User: The surface this nanobody covers is a mostly helical face of the putative RNase MJ0125 from Methanocaldococcus jannaschii, where glutamates lie beside hydrophobic side chains.

Target: MPKRDIKAFLYDILSYMDDIINFTKDMDYEEFINNKAIKYAVIRCLEVIGEAVKKIPKDIREKYPHIPFKELAGMRDKLIHQYFGVDYLTVWETAKYEIPEIKKEFEKIIKDLEEK

Starting binder: DVQLVESGGGLVQPGGSLRLSCAASGFTNNYGAMGWFRQAPGKEREFIGAIRWTRGRTYYADSEQGRFTISRDNSKNTLYLQMNSLRPEDTAVYYCAKGLLAFNNLRDPNDYHYWGQGTLVTVSS

Co-folded model of the target and the binder:
């Protein structure tokens, strides 16, 4: 995959992460759990991020062993296979508190590619 | 790379207390989870509890009876397990583990990426 195509793909992932950040902005967990539209939108974004991460080349993923590529890629399957439905507290904490930190790591990948 | 080193194990009398520590190195991110597991001889590895790193929220095994407390020192990148009212059945090797994403299922050892080598706790008269 050419570096230009990889960067465009990474920017798409960042866009989904930005959507999650915007959807959960100025919100606490009580507000989140009582808002079906936001819960479903956040879950959809997490699923799309998980599918998109699978497409990142292996040689890039190996350069960043601290980024949870495998775990992100598995989010859709974990969300689908929960017997009694979705664990919304886990979704909330991942979306609200982990995604913003993980986004910073994906931004570093783009910066590294641009310096080359 | 992440390296986890447990310490604080040893021999203790029934009813005693121990505090286990797990020092993490190579760990520069403020996300994911860390957990404590134990394995007694001839038994499967058992989940004790975990902490989500971003906000320090703790989770304990359903069988937990309030004798164990998980805590952290974020500035020292260190996880703790305070064990009180120890009993002979608590005798086990205690393992620290690190998960890169705290999404779902903190009880599943397969969701933890890095493992320490363990510290032995023996509870005996």
């Amino acid at each position: 995959m050419p570096k230009r195509d990889i960067k465009a793909f990474l920017y798409d992932i960042l866009s989904y992460m930005d959507d999650i950040i915007n959807f959960t902005k100025d919100m606490d967990y009580e507000e989140f759990i009582n808002n079906k539209a936001i819960k479903y939108a956040v879950i959809r974004c997490l699923e799309v991020i998980g599918e998109a991460v699978k497409k990142i080349p292996k040689d890039i993923r190996e350069k960043y062993p601290h980024i949870p590529f495998k775990e992100l890629a598995g989010m859709r399957d974990k969300l689908i296979h929960q017997y009694f439905g979705v664990d919304y507290l886990t979704v909330w904490e991942t979306a609200k508190y982990e995604i913003p930190e993980i986004k910073k790591e994906f931004e570093k990948i783009i910066k590294d590619l641009e310096e080359k | 790379d992440v390296q986890l080193v447990e310490s604080g194990g040893g021999l203790v009398q029934p009813g005693g207390s121990l505090r286990l520590s797990c020092a993490a190195s190579g760990f520069t991110n403020n996300y994911g989870a860390m957990g404590w597991f134990r394995q007694a001889p001839g038994k499967e590895r058992e989940f004790i509890g975990a902490i989500r790193w971003t906000r320090g929220r703790t989770y304990y095994a359903d069988s937990e009876q309030g004798r164990f407390t998980i805590s952290r020192d974020n500035s020292k990148n260190t996880l703790y397990l305070q064990m009180n009212s120890l009993r002979p059945e608590d005798t086990a090797v205690y393992y620290c583990a690190k998960g890169l994403l705290a999404f779902n299922n903190l009880r599943d050892p397969n969701d933890y990426h890095y493992w320490g080598q363990g510290t032995l706790v023996t509870v005996s008269s």

Numbering runs sequentially along each chain, without an antibody scheme. How do the two meet?

Expert: CDR1 lies against target Pro68 and Glu98, CDR2 against Glu93 and Tyr97, and CDR3 against the patch around Met75. All structures and outcomes here are computed predictions, untested by experiment. Mutations are always in the binder, and the residues they contact are the target's. Each variant is built on and compared with the incumbent, the best design so far.

User: Phe103 rests on the Met75 patch, and His113 hydrogen-bonds to target Glu71. Assume Phe103Leu/His113Ala is introduced. Is binding predicted to drop?

Expert: No, it's predicted to stay level, so the start remains the incumbent. Leu103 keeps target Met75 and Leu79 and adds Val91, while Ala113 loses the hydrogen bond. Neither the ring nor that bond appears essential.

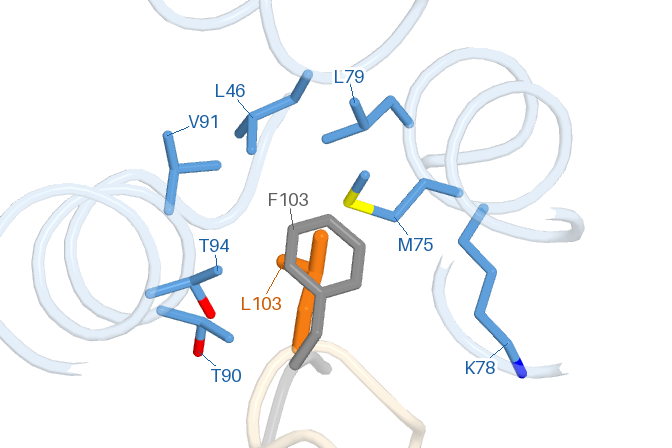
Phe103Leu near target Met75, Leu79 and Val91, with the old side chain gray, the new orange and target residues blue. Only one of the repeated predictions is pictured each time, with dashes for its possible hydrogen bonds; only those that persist from model to model count as bonds in the text.

User: Ala102 bonds through its backbone to target Glu98, and Phe103 covers Met75. Is the effect of Ala102Ser/Phe103Ile on predicted affinity positive, negative, or null?

Expert: Null. Ser102 adds a side-chain bond to Glu98, but Ile103 covers less of the patch, so gain and loss may cancel.

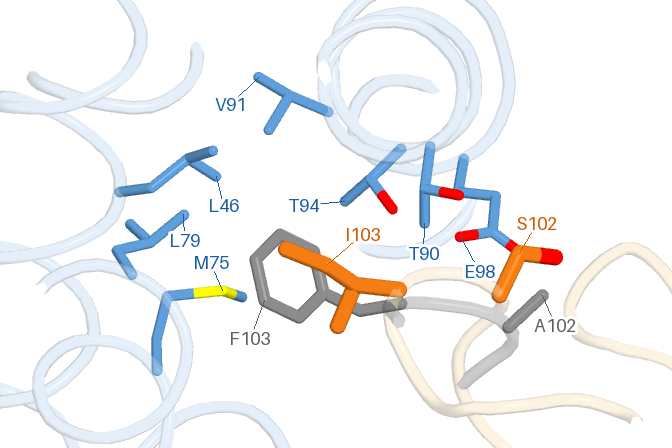
Ala102Ser/Phe103Ile beside target Met75, Thr90 and Glu98.

User: Arg52 touches target Glu93 and forms a salt bridge with Glu98; Phe103 sits on the patch. True or false: Arg52Tyr/Phe103Leu is predicted to bind less tightly than the incumbent.

Expert: False; it's predicted to bind more tightly and becomes the incumbent. Tyr52 lies against target Thr90, while Leu103 reaches Val91 and makes a backbone bond to Thr94. Leucine brings no gain in its earlier pairing, which hints at the tyrosine without isolating it.

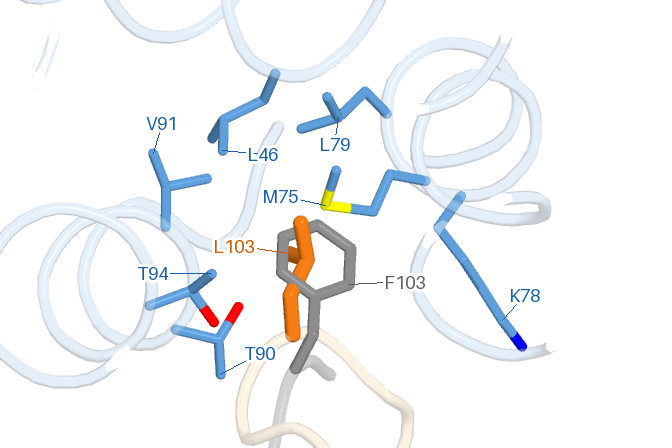
Phe103Leu among target Met75, Val91 and Thr94.

User: Arg55 leans on target Tyr97, and Ala102 bonds to Glu98. With Arg55Tyr/Ala102Tyr, is binding predicted to drop?

Expert: Yes, it's predicted to drop sharply. Both tyrosines reach target Glu93, but binder Thr54 leaves Tyr97 and binder Arg57 leaves Leu89. The rings may push CDR2 out of place.

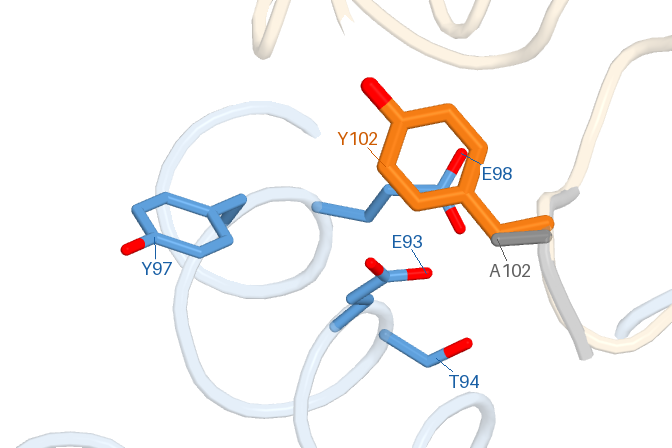
Ala102Tyr beside target Glu93 and Glu98.

User: Leu103 fills the patch, and His113 bonds to target Glu71. Is the predicted effect of Leu103Thr/His113Ser positive, negative, or null?

Expert: Null. Ser113 keeps the bond, but Thr103 only grazes target Thr90. The contacts don't explain why losing so much packing costs so little.

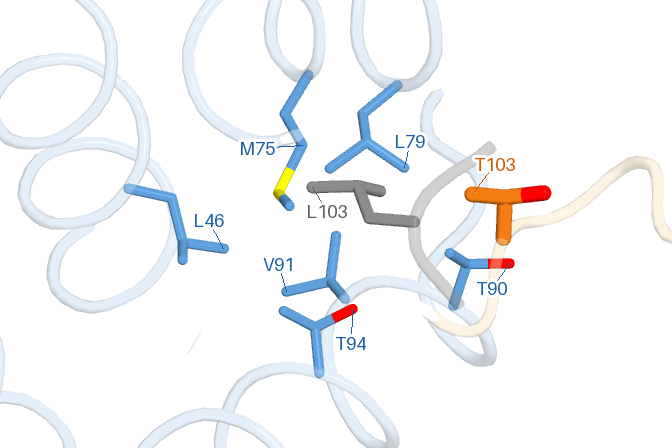
Leu103Thr near target Met75, Leu79 and Thr90.

User: Arg55 contacts target Tyr97, and Leu101 nestles among Glu71, Leu72, Met75 and Thr94. True or false: Arg55Met/Leu101Arg weakens predicted binding.

Expert: True, it's predicted to bind far less tightly, and the binder has no reliable placement. A charge among leucine's hydrophobic neighbors is a plausible cause, though Met55 may contribute.

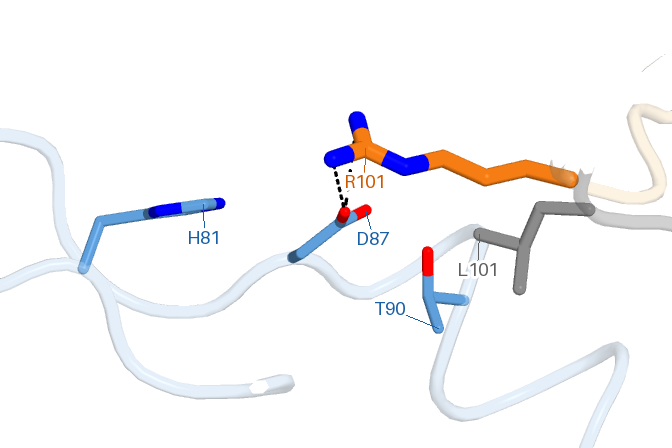
Leu101Arg near target His81, Asp87 and Thr90, with the old binder overlaid on the new pose.

User: Tyr31 spans target Pro68, Glu98, Glu101 and Ile102, and Thr54 touches Tyr97. Given Tyr31Leu/Thr54Arg, is binding expected to fall?

Expert: No, it's expected to hold steady. Leu31 gives up target Glu101, while Arg54 forms a salt bridge with it, perhaps an even trade.

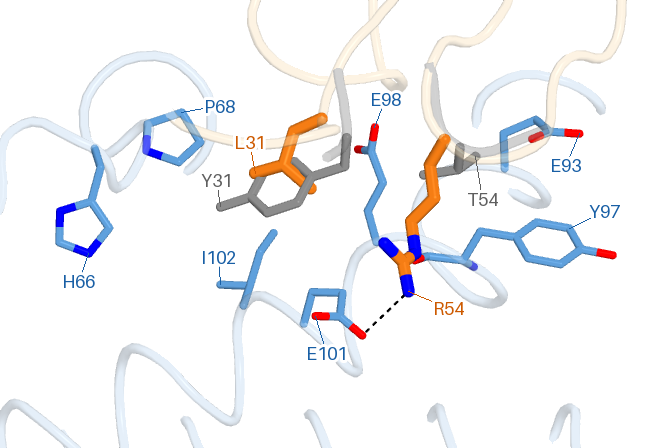
Tyr31Leu/Thr54Arg with target Pro68, Tyr97 and Glu101.

User: Ala102 bonds to target Glu98, while Asn104 only brushes Glu71, Lys78 and Thr90. Is the computed effect of Ala102Ser/Asn104Asp positive, negative, or null?

Expert: Null. Ser102 again adds a bond to Glu98. Asp104 pairs with target Lys78 but also sits near Glu71, so repulsion may offset attraction.

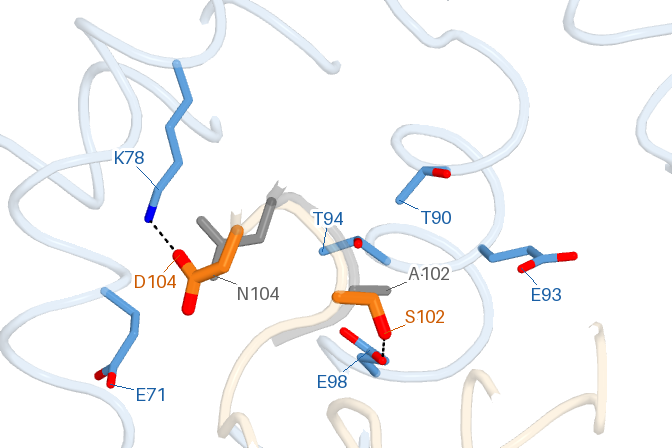
Ala102Ser/Asn104Asp with target Glu71, Lys78 and Glu98.

User: Arg55 rests on target Tyr97, Asn104 skims Thr90, and His113 bonds to Glu71. True or false: Arg55Ser/Asn104Gly/His113Ala is predicted to bind less tightly.

Expert: False; it's predicted to bind far more tightly, and all three mutations carry forward. Ser55 keeps Tyr97 and bonds to target Glu93, the Gly104 backbone bonds to Thr90, and Ala113 makes no lasting contact. Smaller residues may let the loops settle closer, though no single mutation can take the credit.

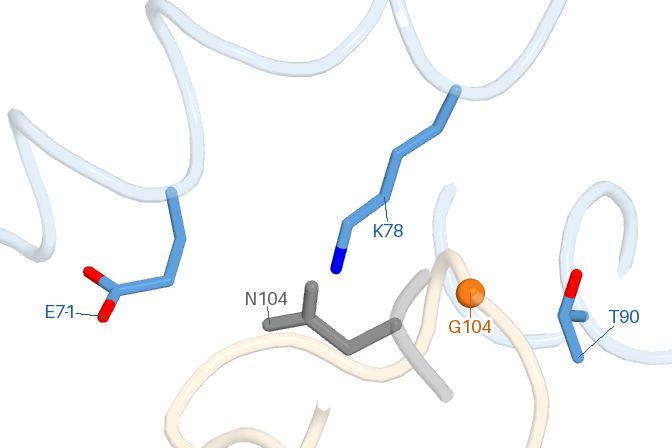
Asn104Gly near target Glu71, Lys78 and Thr90.

User: Tyr52 now lies on target Leu89 and Glu93, and Tyr59 grazes Leu89. Assume Tyr52Lys/Tyr59Val is introduced. Is binding predicted to drop?

Expert: Yes, predicted binding drops steeply, even though Lys52 bonds to target Thr90 and forms a salt bridge with Glu93. Val59 has no stable partner. The polar gains apparently cannot replace aromatic packing around Leu89.

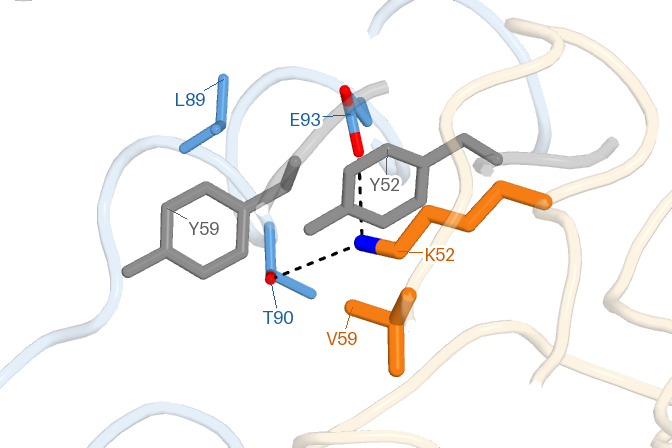
Tyr52Lys/Tyr59Val beside target Leu89, Thr90 and Glu93.

User: Asn29 bonds to the backbone of target His66, and Leu103 occupies the patch. Is the predicted effect of Asn29Thr/Leu103Ile positive, negative, or null?

Expert: Null. Thr29 loses that bond, suggesting it is dispensable, while the similarly hydrophobic Ile103 retains target Met75, Leu79 and Val91.

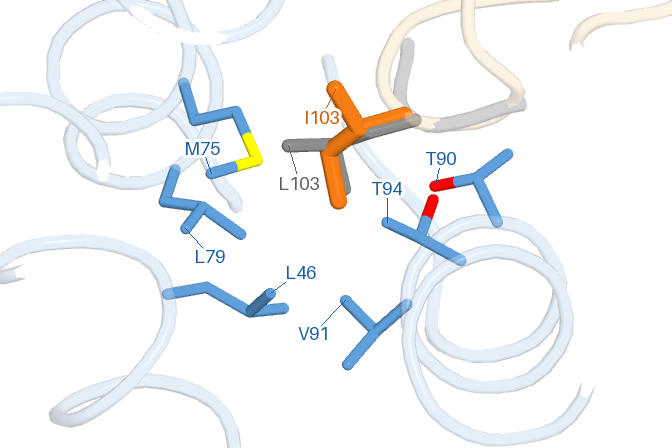
Leu103Ile among target Met75, Leu79 and Val91.

User: The Gly32 backbone bonds to target Glu98, and Ser55 to Glu93. True or false: Gly32Tyr/Ser55Tyr loosens predicted binding.

Expert: True, by a wide margin. No dependable bound arrangement emerges, so there are no contacts to read. One or both sites probably lack room for a ring.

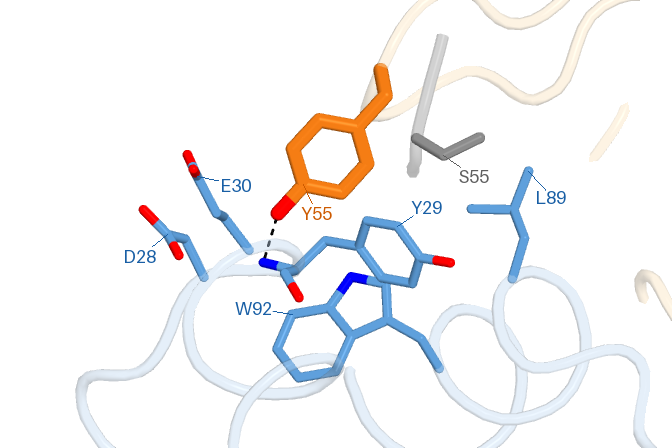
Ser55Tyr near target Tyr29, Leu89 and Trp92, with the old binder overlaid on the new pose.

User: Tyr31 stretches from target Pro68 to Ile102, and Leu100 touches Glu71. With Tyr31Val/Leu100Tyr, is binding expected to fall?

Expert: Yes, it's expected to fall. Tyr100 still touches Glu71, but Val31 misses target Pro68 and Ile102. The tolerated Leu31 reaches both, so valine may be too short, although Tyr100 could share the blame.

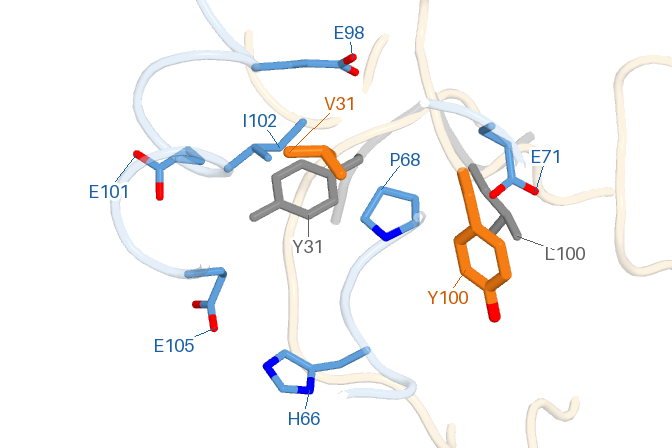
Tyr31Val/Leu100Tyr with target Pro68, Glu71 and Ile102.

User: Ser55 engages target Glu93 and Tyr97, and Leu103 the patch. Is the computed effect of Ser55Gly/Leu103Ile positive, negative, or null?

Expert: Null. Ile103 stays on the patch, and Gly55 loses the bond to Glu93. Smallness may matter more at binder position 55 than the hydroxyl does.

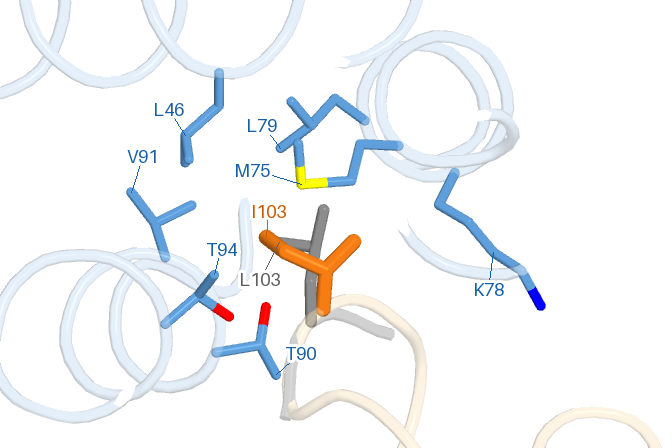
Leu103Ile beside target Met75, Lys78 and Val91.

User: Asn29 bonds to target His66, Ala102 meets Glu93 and Glu98, and Leu103 covers Met75. True or false: Asn29Thr/Ala102Ser/Leu103Ile is predicted to bind less tightly.

Expert: False; predicted binding is roughly equal. Thr29 keeps the His66 bond here, and Ile103 holds much of the patch. The extra bond from Ser102 to Glu98 again brings no evident benefit.

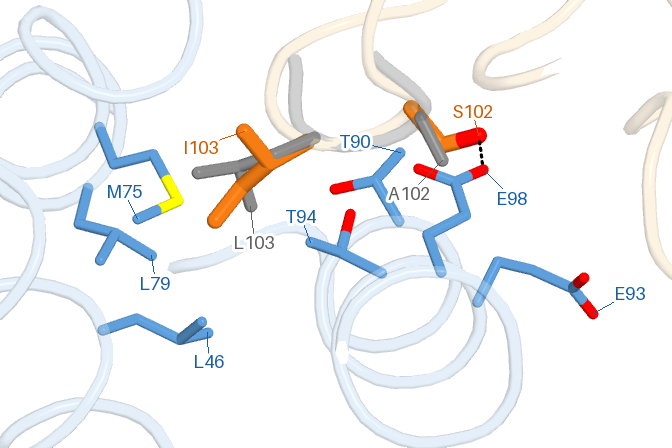
Ala102Ser/Leu103Ile with target Met75, Thr94 and Glu98.

User: Tyr52 contacts target Leu89 and Glu93, and Ser55 bonds to Glu93. Assume Tyr52His/Ser55Arg is introduced. Is binding predicted to drop?

Expert: Yes, it's predicted to drop. His52 bonds to Glu93 but leaves Leu89, while Arg55 lies along target Glu93 and Tyr97 without a salt bridge. Lost hydrophobic contact, added bulk or both may be responsible.

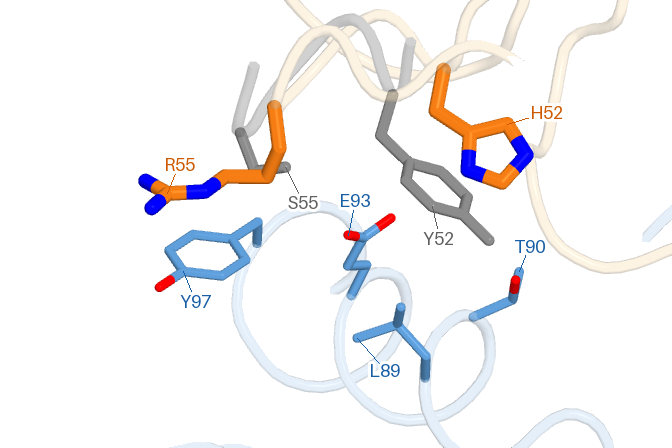
Tyr52His/Ser55Arg near target Leu89, Glu93 and Tyr97.

User: Gly32 bonds to target Glu98, and Arg57 touches Leu89 and pairs with Glu93. Is the predicted effect of Gly32Lys/Arg57Lys positive, negative, or null?

Expert: Strongly negative. Lys32 loses the backbone bond, and Lys57 keeps Leu89 but loses the salt bridge. These glutamates seem to need the right geometry as much as positive charge.

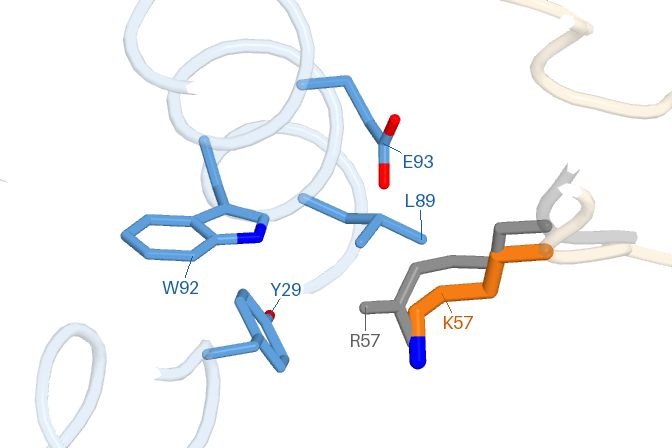
Arg57Lys beside target Leu89, Trp92 and Glu93.

User: Tyr52 sits on target Leu89 and Glu93, and Thr54 on Tyr97. True or false: Tyr52Phe/Thr54Lys weakens predicted binding.

Expert: False; it's predicted to bind slightly more tightly and becomes the incumbent. Phe52 keeps its partners and adds target Thr90, while Lys54 forms a salt bridge with Glu101. Either could supply the small gain.

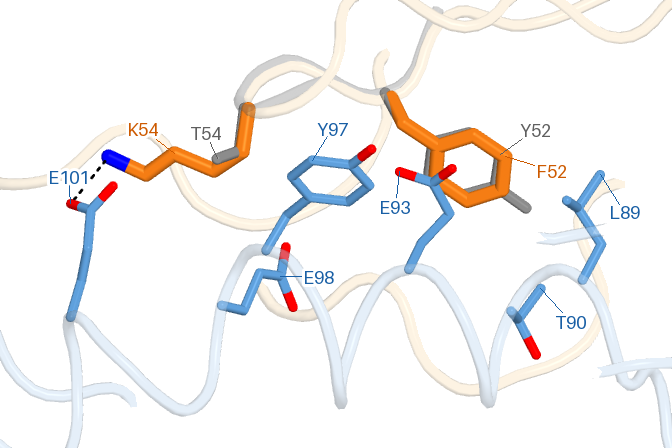
Tyr52Phe/Thr54Lys with target Leu89, Thr90, Tyr97 and Glu101.

User: Lys54 pairs with target Glu101, and Gly104 bonds to Thr90. Given Lys54Asn/Gly104His, is binding expected to fall?

Expert: No, it's expected to stay level. Asn54 trades the salt bridge for a bond to the backbone of target Tyr97, and His104 merely brushes Thr90. Neither lost interaction seems indispensable.

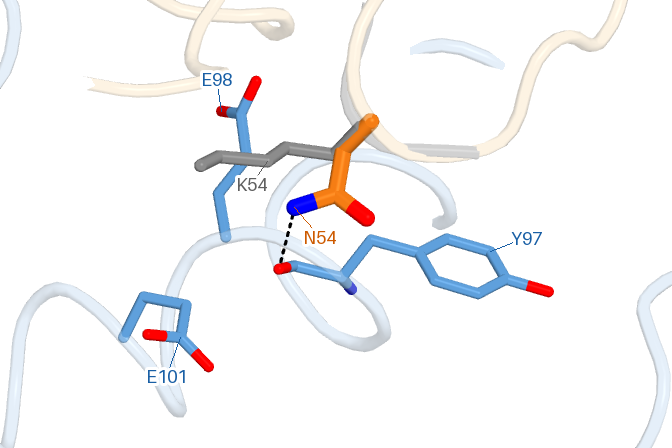
Lys54Asn near target Tyr97, Glu98 and Glu101.

User: Which design ranks highest overall?

Expert: The one carrying Arg52Phe/Thr54Lys/Arg55Ser/Phe103Leu/Asn104Gly/His113Ala, which is predicted to bind far better than the start.

Its sequence: DVQLVESGGGLVQPGGSLRLSCAASGFTNNYGAMGWFRQAPGKEREFIGAIFWKSGRTYYADSEQGRFTISRDNSKNTLYLQMNSLRPEDTAVYYCAKGLLALGNLRDPNDYAYWGQGTLVTVSS

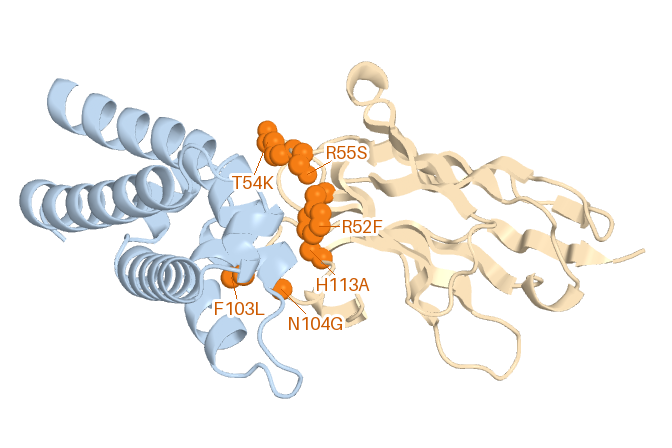
The final complex, with the target pale blue, the binder pale orange and side chains that differ from the start as orange spheres.

User: What does this target want from a binder?

Expert: Because the mutations come in groups, each preference is an inference. In CDR1, the predictions favor tyrosine or leucine at 31, long enough to reach target Pro68 and Ile102, and glycine at 32, whose backbone bonds to target Glu98.

In CDR2, they favor phenylalanine or tyrosine at 52 near target Leu89, a small residue at 55, and arginine at 57 paired with target Glu93. Position 54 accepts several polar side chains.

In CDR3, they favor keeping Leu101 against target Leu72 and Met75, with alanine or serine at 102. Leucine at 103 covers the patch well, but that position is forgiving, as are 104 and 113.

The predictions disfavor bulk at binder positions 32, 55 and 102, charge at 101, and lysine or histidine at 52. On this glutamate-rich face, an added salt bridge or hydrogen bond appears to count for less than loops that fit closely.